The target was a PARP-type domain-containing protein from Alphaproteobacteria.

Target sequence: MTEKRLWIALVTFERRDEKQHMLPEWAHGACGWMVAVAQDEEAARGLLVRDVESQGFRVLAIEDEREVFGDDEIEEVDDHLAMNFRVIEPRKQTVWGTIHGYMGEGEA

Starting nanobody, numbered sequentially along its chain: QVQLQESGGGLVQPGGSLRLSCAASGRTLSYYAMGWFRQAPGKGREFVASIKWRSGSTDYTDSVKGRFTISRDNAKNTMYLQMNNLKPEDTATYYCARAPIPRYLGRAGNYEHWGQGTQVTVSS

Predicted complex (target, then binder):
Amino acid sequence: MTEKRLWIALVTFERRDEKQHMLPEWAHGACGWMVAVAQDEEAARGLLVRDVESQGFRVLAIEDEREVFGDDEIEEVDDHLAMNFRVIEPRKQTVWGTIHGYMGEGEA
Amino acid sequence: QVQLQESGGGLVQPGGSLRLSCAASGRTLSYYAMGWFRQAPGKGREFVASIKWRSGSTDYTDSVKGRFTISRDNAKNTMYLQMNNLKPEDTATYYCARAPIPRYLGRAGNYEHWGQGTQVTVSS
Repeated sequence: MTEKRLWIALVTFERRDEKQHMLPEWAHGACGWMVAVAQDEEAARGLLVRDVESQGFRVLAIEDEREVFGDDEIEEVDDHLAMNFRVIEPRKQTVWGTIHGYMGEGEA
Repeated sequence: QVQLQESGGGLVQPGGSLRLSCAASGRTLSYYAMGWFRQAPGKGREFVASIKWRSGSTDYTDSVKGRFTISRDNAKNTMYLQMNNLKPEDTATYYCARAPIPRYLGRAGNYEHWGQGTQVTVSS
């Protein structure tokens, strides 16, 4: 039987490679809500980490992870995430929401 | 659109107490934390305290540790700052703000929405 379940989590990450261009120059790192389509929580975490790291980032934290049962619950955390989820390709297992860059402590 | 409104400021004697409130209204967005900043005349905006919204984890600038306590009431969508043993150097306009990130919450640039401020004056 199909066991595809929906998970959301708040993912915090920072630049690992100097050639990472997804974040503006001023950003030390970023965070945002993501969706994973997976059988269980452990699989969802693995998909999120794999996707984020494939972009040249290092995952710092995954927080507030929980199962959701529809795009209404996704929309509660991030409208952009829900919009991106509605158009997800059949084979895609992760979706990015709004990414919020942040500055590091004491950096100039 | 999120709107933040501070209240609870006023004039108080040294050693006194005040409780500030920051009520949030409007559409819920993906926010992770809230914080208090203060600004005295002629000075820059200074971090006071922050709270991660879901976990309740807190952080404080050194000069207020042991005297100020940040808290929140999820049901009322309201953050508080309990300020005890107030000193003249605590005199400032106090602002609340929301952050969409869980790190480096001492930097004002990491906050997106700001209240209008409430005045706290500590004087004899």

All structures and effects described here were computed, and none was confirmed by experiment.

The first mutant, Tyr32Val in the binder's CDR1, was predicted to boost binding and became the reference, the design against which later mutations were made and judged. Tyrosine had rested against target Leu10 and hydrogen-bonded to target Glu63. Valine kept only the Leu10 contact, suggesting that a compact hydrophobic fit mattered more here than the hydrogen bond.

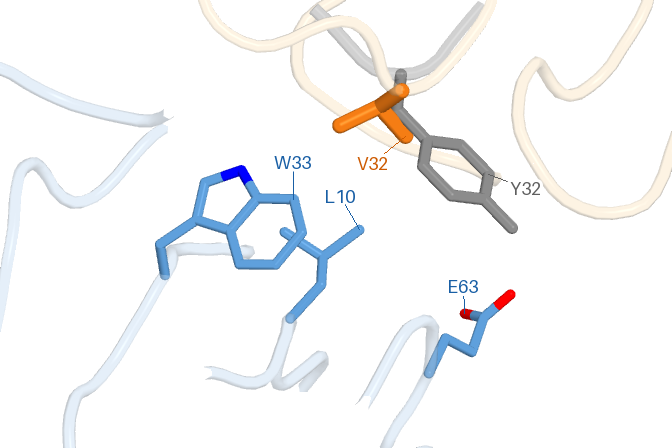
Tyr32Val, with the old side chain in gray, the new one in orange, and target Leu10, Trp33 and Glu63 in blue. Each close-up shows one of several predicted models, with close polar atoms joined by dashes; some don't hold up in repeat predictions, and the text doesn't count them.

Arg54Asn, in CDR2, left predicted binding about the same and was not kept. Arginine had lain against target Asp64, close to the like charge of target Arg66. Asparagine removed that charge and hydrogen-bonded to Asp64, but the apparently better chemistry brought no clear gain.

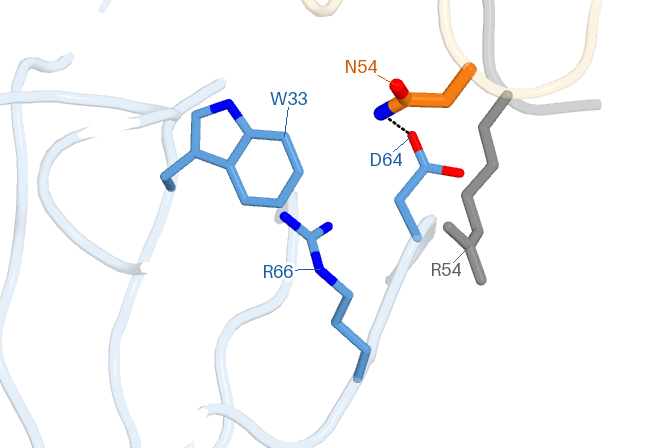
Arg54Asn beside target Trp33, Asp64 and Arg66.

Arg54Trp, at the same position, was predicted to diminish binding. The binder could no longer be placed reliably, so its new contacts were unknown. Since arginine and asparagine were both tolerated, the charged surface around target Asp64 probably suited a polar side chain better than a bulky aromatic one.

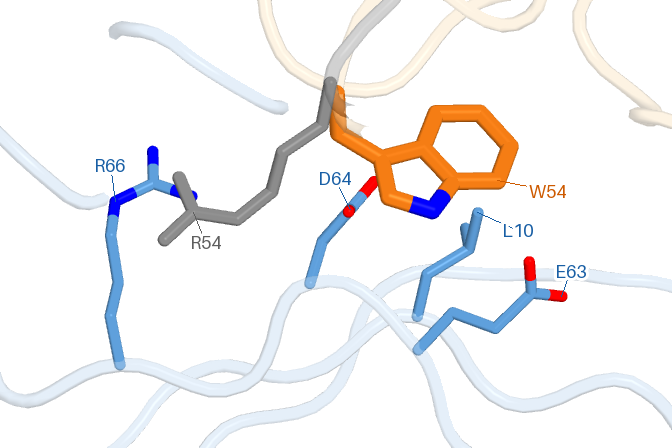
Arg54Trp laid onto the reference pose, near target Leu10, Glu63, Asp64 and Arg66.

In CDR3, Asn110Lys diminished predicted binding. Asparagine had touched target Tyr102 and hydrogen-bonded to the backbone of target Met103. The mutant had no dependable arrangement, perhaps because a long, charged lysine could not reproduce the short amide's geometry.

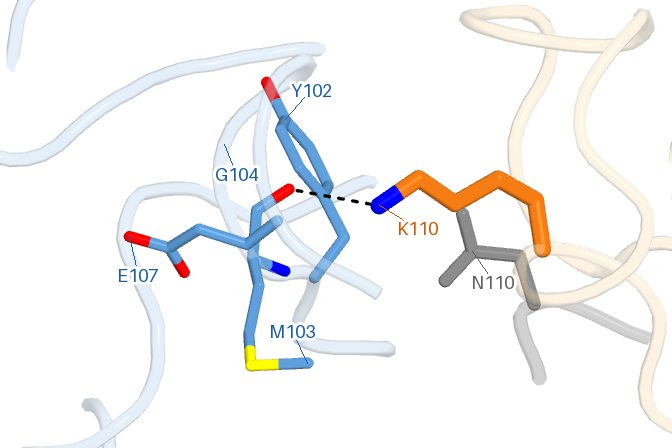
Asn110Lys with target Tyr102, Met103, Gly104 and Glu107.

Ser30Asp, in CDR1, was predicted to diminish binding. Serine had sat against target Val77, whereas the mutant's placement was uncertain. A carboxylate may have been unwelcome beside that nonpolar side chain and the acidic target Glu76.

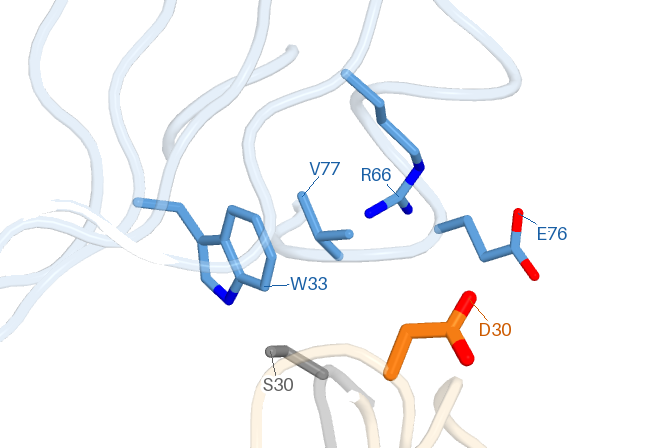
Ser30Asp superimposed on the reference pose, near target Trp33, Arg66, Glu76 and Val77.

The next mutant combined Pro100Tyr, Arg103Thr and Arg107Val in CDR3. Together they were predicted to boost binding, and all three entered the reference. Tyrosine retained proline's contact with target His100, while threonine met target Tyr102 where arginine had met target Thr12. Valine gave up hydrogen bonds to the backbone of target Gly104 and Glu107, lying instead against target Met103, as before, and Glu105. Elsewhere, binder Leu29 reached target Glu76, and binder Tyr104 gained a hydrogen bond to target His28. The loop may have settled more snugly, although no single mutation could be credited.

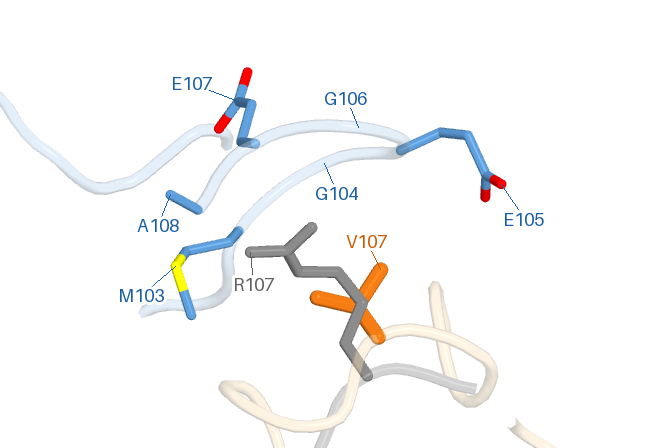
Arg107Val along the target stretch from Met103 to Ala108.

Ile101Pro was then combined with the reversions Thr103Arg and Val107Arg, and binding was predicted to diminish sharply. Isoleucine had spanned target Cys31, His100 and Tyr102, of which proline reached only Tyr102. The arginines added contacts, including target Thr12 and Leu60 from position 103 and a hydrogen bond to the target Gly104 backbone from position 107, but binder Tyr104 lost its bond to target His28. The losses seemed to outweigh the additions, though the three effects could not be separated.

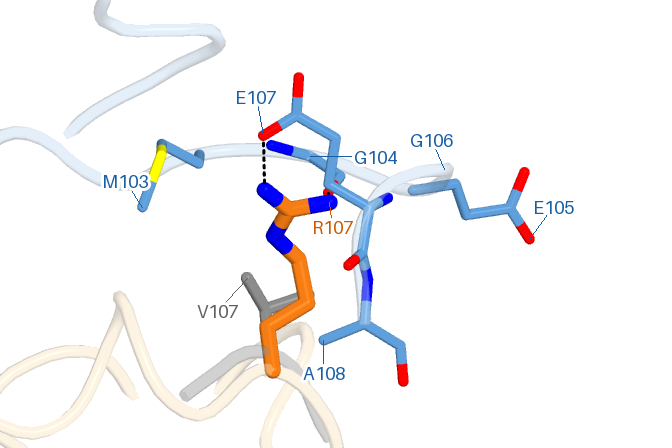
Val107Arg beside target residues Met103 through Ala108.

On its own, Ile101Leu was predicted to diminish binding. Leucine still touched target Cys31 and Tyr102 but missed His100. Because leucine and isoleucine are isomers, the result pointed to the importance of where the side chain branched.

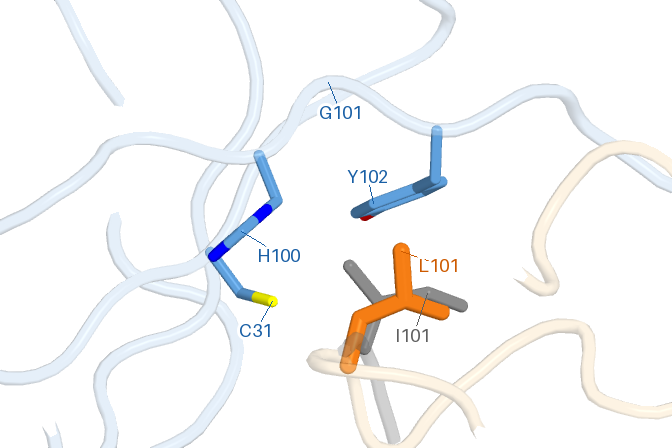
Ile101Leu among target Cys31, His100, Gly101 and Tyr102.

Ser55Arg, in CDR2, made no appreciable difference to predicted binding, so the reference kept serine. That residue had no consistent partner, while arginine formed a salt bridge with target Asp64. An exposed ion pair often barely repays the cost of shedding water and ordering a long side chain, which may have applied here.

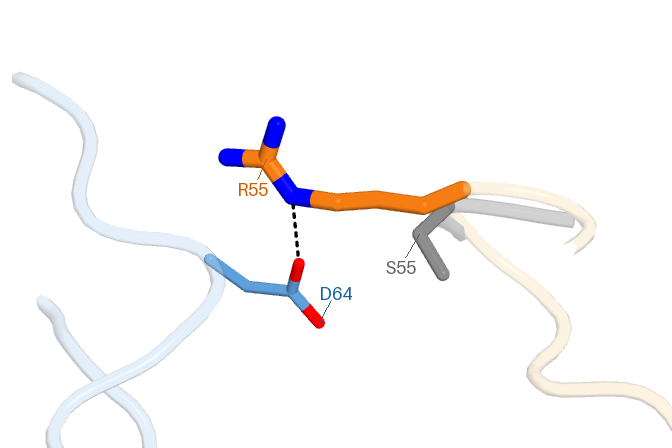
Ser55Arg next to target Asp64.

With Ser30Ile, the prediction was a boost in binding, and this mutant became the reference. Serine, which by then hydrogen-bonded to the backbone of target Val77, gave way to an isoleucine nestled against that residue. Taken with the aspartate result, this suggested that the site preferred a hydrophobic partner.

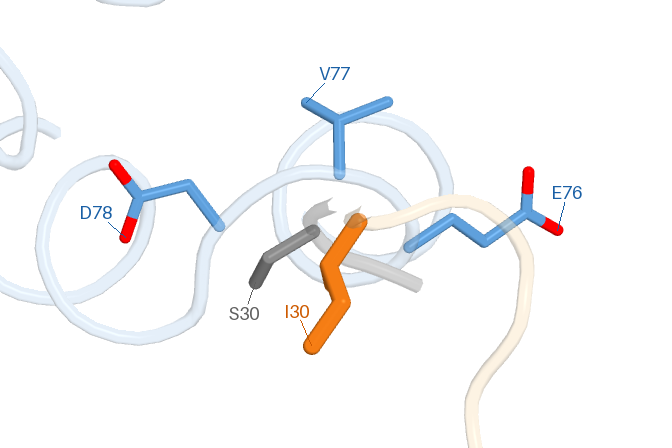
Ser30Ile beside target Glu76, Val77 and Asp78.

Arg27Thr in CDR1, with Tyr104Ser and Asn110Trp in CDR3, was predicted to diminish binding greatly. Binder Arg27 had made a salt bridge with target Asp79 and a hydrogen bond to the target Glu75 backbone. Binder Tyr104 had lain among target His28, Tyr102, Gly104 and Glu105, and binder Asn110 had held the target Met103 backbone. With all three replaced, no trustworthy complex emerged, and the loss could not be assigned to any one.

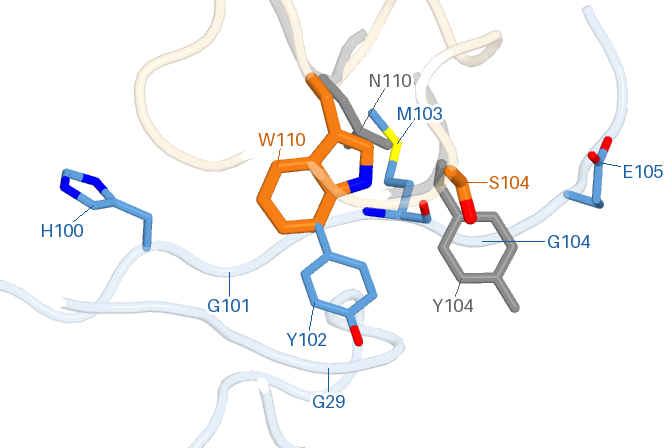
Tyr104Ser and Asn110Trp laid onto the reference pose, near target Gly29 and His100 through Glu105.

Ile101Leu was tried again, now on the reference carrying Ile30, and was predicted to diminish binding severely. Isoleucine had still bridged target Cys31, His100 and Tyr102, but leucine left the binder's position unresolved. The contacts did not explain why the penalty was larger this time.

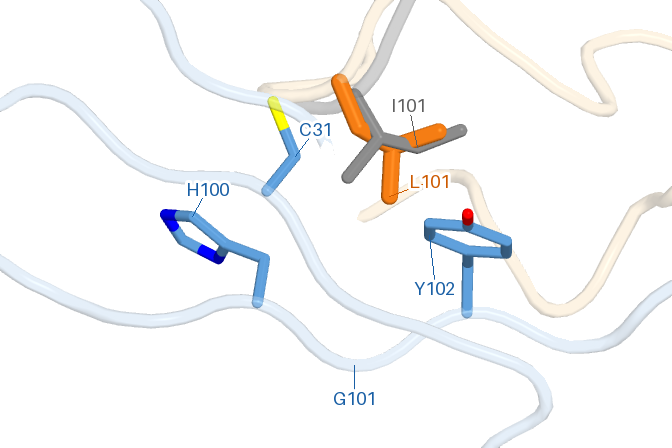
Ile101Leu with target Cys31 and His100 through Tyr102.

Combining Ile101Phe, Tyr104Arg and Asn110Gln greatly diminished predicted binding. No reliable structure resulted. Phenylalanine might have crowded the site by target Cys31, arginine lacked the phenol that had met target His28, and glutamine might have overshot the target Met103 backbone, but none was tested alone.

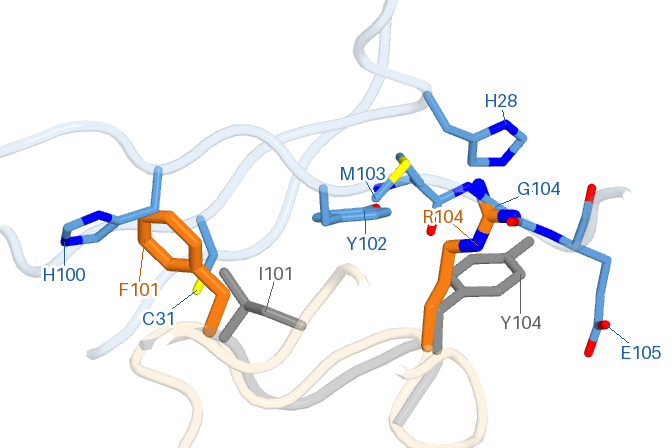
Ile101Phe and Tyr104Arg overlaid on the reference pose, with target residues including His28, Cys31, His100 and Tyr102.

Back in CDR1, Leu29Ile was predicted to diminish binding. Leucine had rested on target Glu76, whereas isoleucine only grazed Glu76 and its neighbor Val77. Branching nearer the backbone apparently fitted less well here, the reverse of the preference at binder position 101.

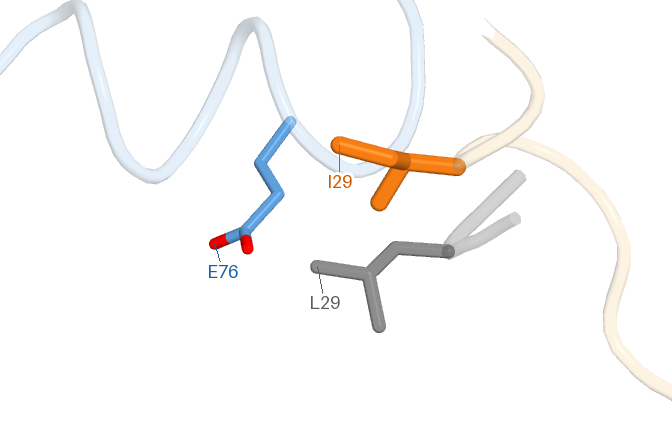
Leu29Ile next to target Glu76.

For Arg54Gln in CDR2 with Ile101Tyr and Gly109Pro in CDR3, the prediction was greatly diminished binding. The mutant could not be positioned with confidence. Glutamine resembled the asparagine tolerated beside target Asp64, so suspicion fell more on the other mutations. Tyrosine may have been too large for isoleucine's site, and proline may have strained the loop where glycine had just brushed target Met103.

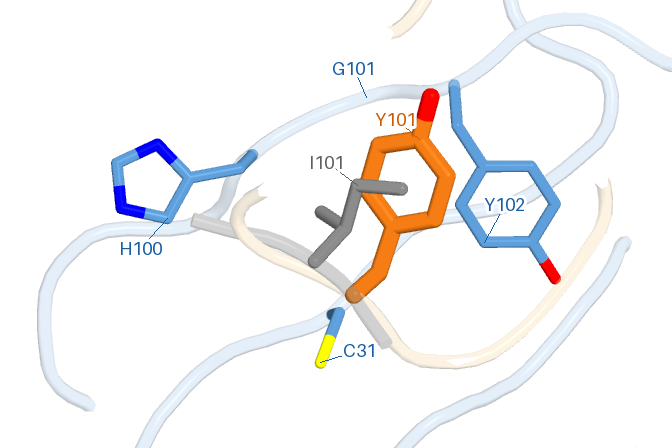
Ile101Tyr among target Cys31, His100, Gly101 and Tyr102.

Arg54Asn, Val107Arg and Asn110Ser together were predicted to diminish binding steeply. The new contacts were uncertain. Arg54Asn had been neutral on an earlier reference, making the CDR3 mutations the likelier cause, as both replaced residues that had leaned on target Met103.

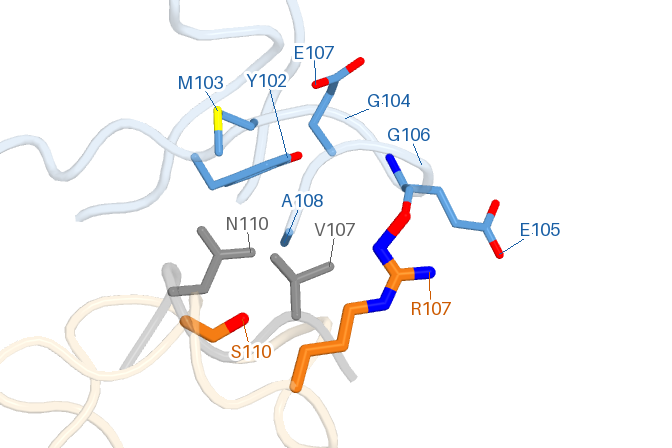
Val107Arg and Asn110Ser along target Tyr102 through Ala108.

Val107Ser alone was predicted to diminish binding by a wide margin. Serine lost valine's contact with target Met103 and merely skimmed target Gly104 and Ala108, while binder Ile101 came away from target His100. Valine's nonpolar contact may therefore have helped seat the rest of CDR3.

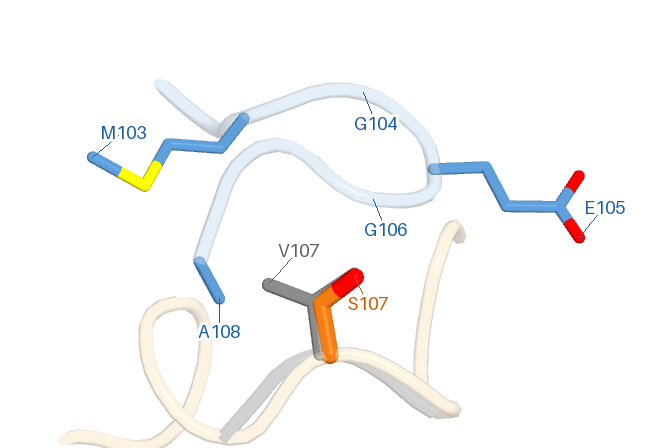
Val107Ser near target Met103, Gly104, Glu105 and Ala108.

The best design overall carried Ser30Ile, Tyr32Val, Pro100Tyr, Arg103Thr and Arg107Val. These were predicted to boost binding greatly over the start, although confidence in the modelled interface was only moderate.

Final sequence: QVQLQESGGGLVQPGGSLRLSCAASGRTLIYVAMGWFRQAPGKGREFVASIKWRSGSTDYTDSVKGRFTISRDNAKNTMYLQMNNLKPEDTATYYCARAYIPTYLGVAGNYEHWGQGTQVTVSS

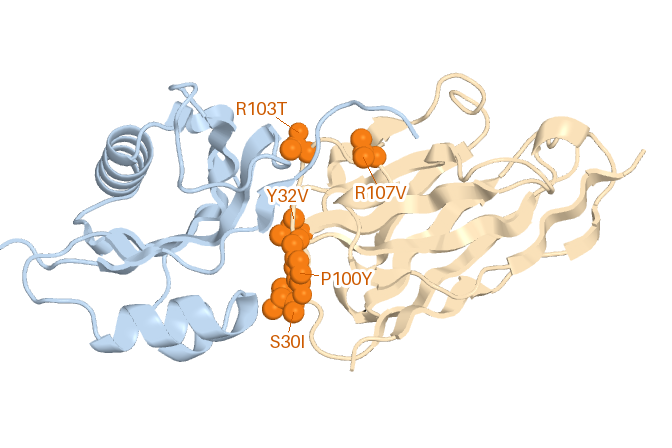
The whole final complex, with the target in pale blue, the binder in pale orange and the side chains that differ from the start as orange spheres.

For this target, the predictions favored a CDR3 fitted closely against target Cys31 and the stretch from His100 to Glu105. The clearest preferences were for the beta-branched, nonpolar Ile101 and Val107 of the binder, and for its short amide Asn110 at the target Met103 backbone. Binder Tyr104 offered an aromatic surface and a hydrogen bond to target His28, though it, like binder Tyr100 and Thr103, was varied only in combinations. In CDR1, the predictions favored aliphatic side chains: Leu29 on target Glu76, Ile30 on target Val77, and Val32 on target Leu10 and Trp33. Salt bridges from binder Arg27 to target Asp79 and binder Lys52 to target Glu63 accompanied these contacts, as did binder Pro102 against target Leu10, Cys31 and Glu63, but their separate worth was untested.

Adding polar bonds to target Asp64 brought no predicted benefit. On the binder, the predictions argued against an acid at position 30, a bulky aromatic at 54, serine at 107, lysine at 110, and even an exchange between leucine and isoleucine at 29 or 101.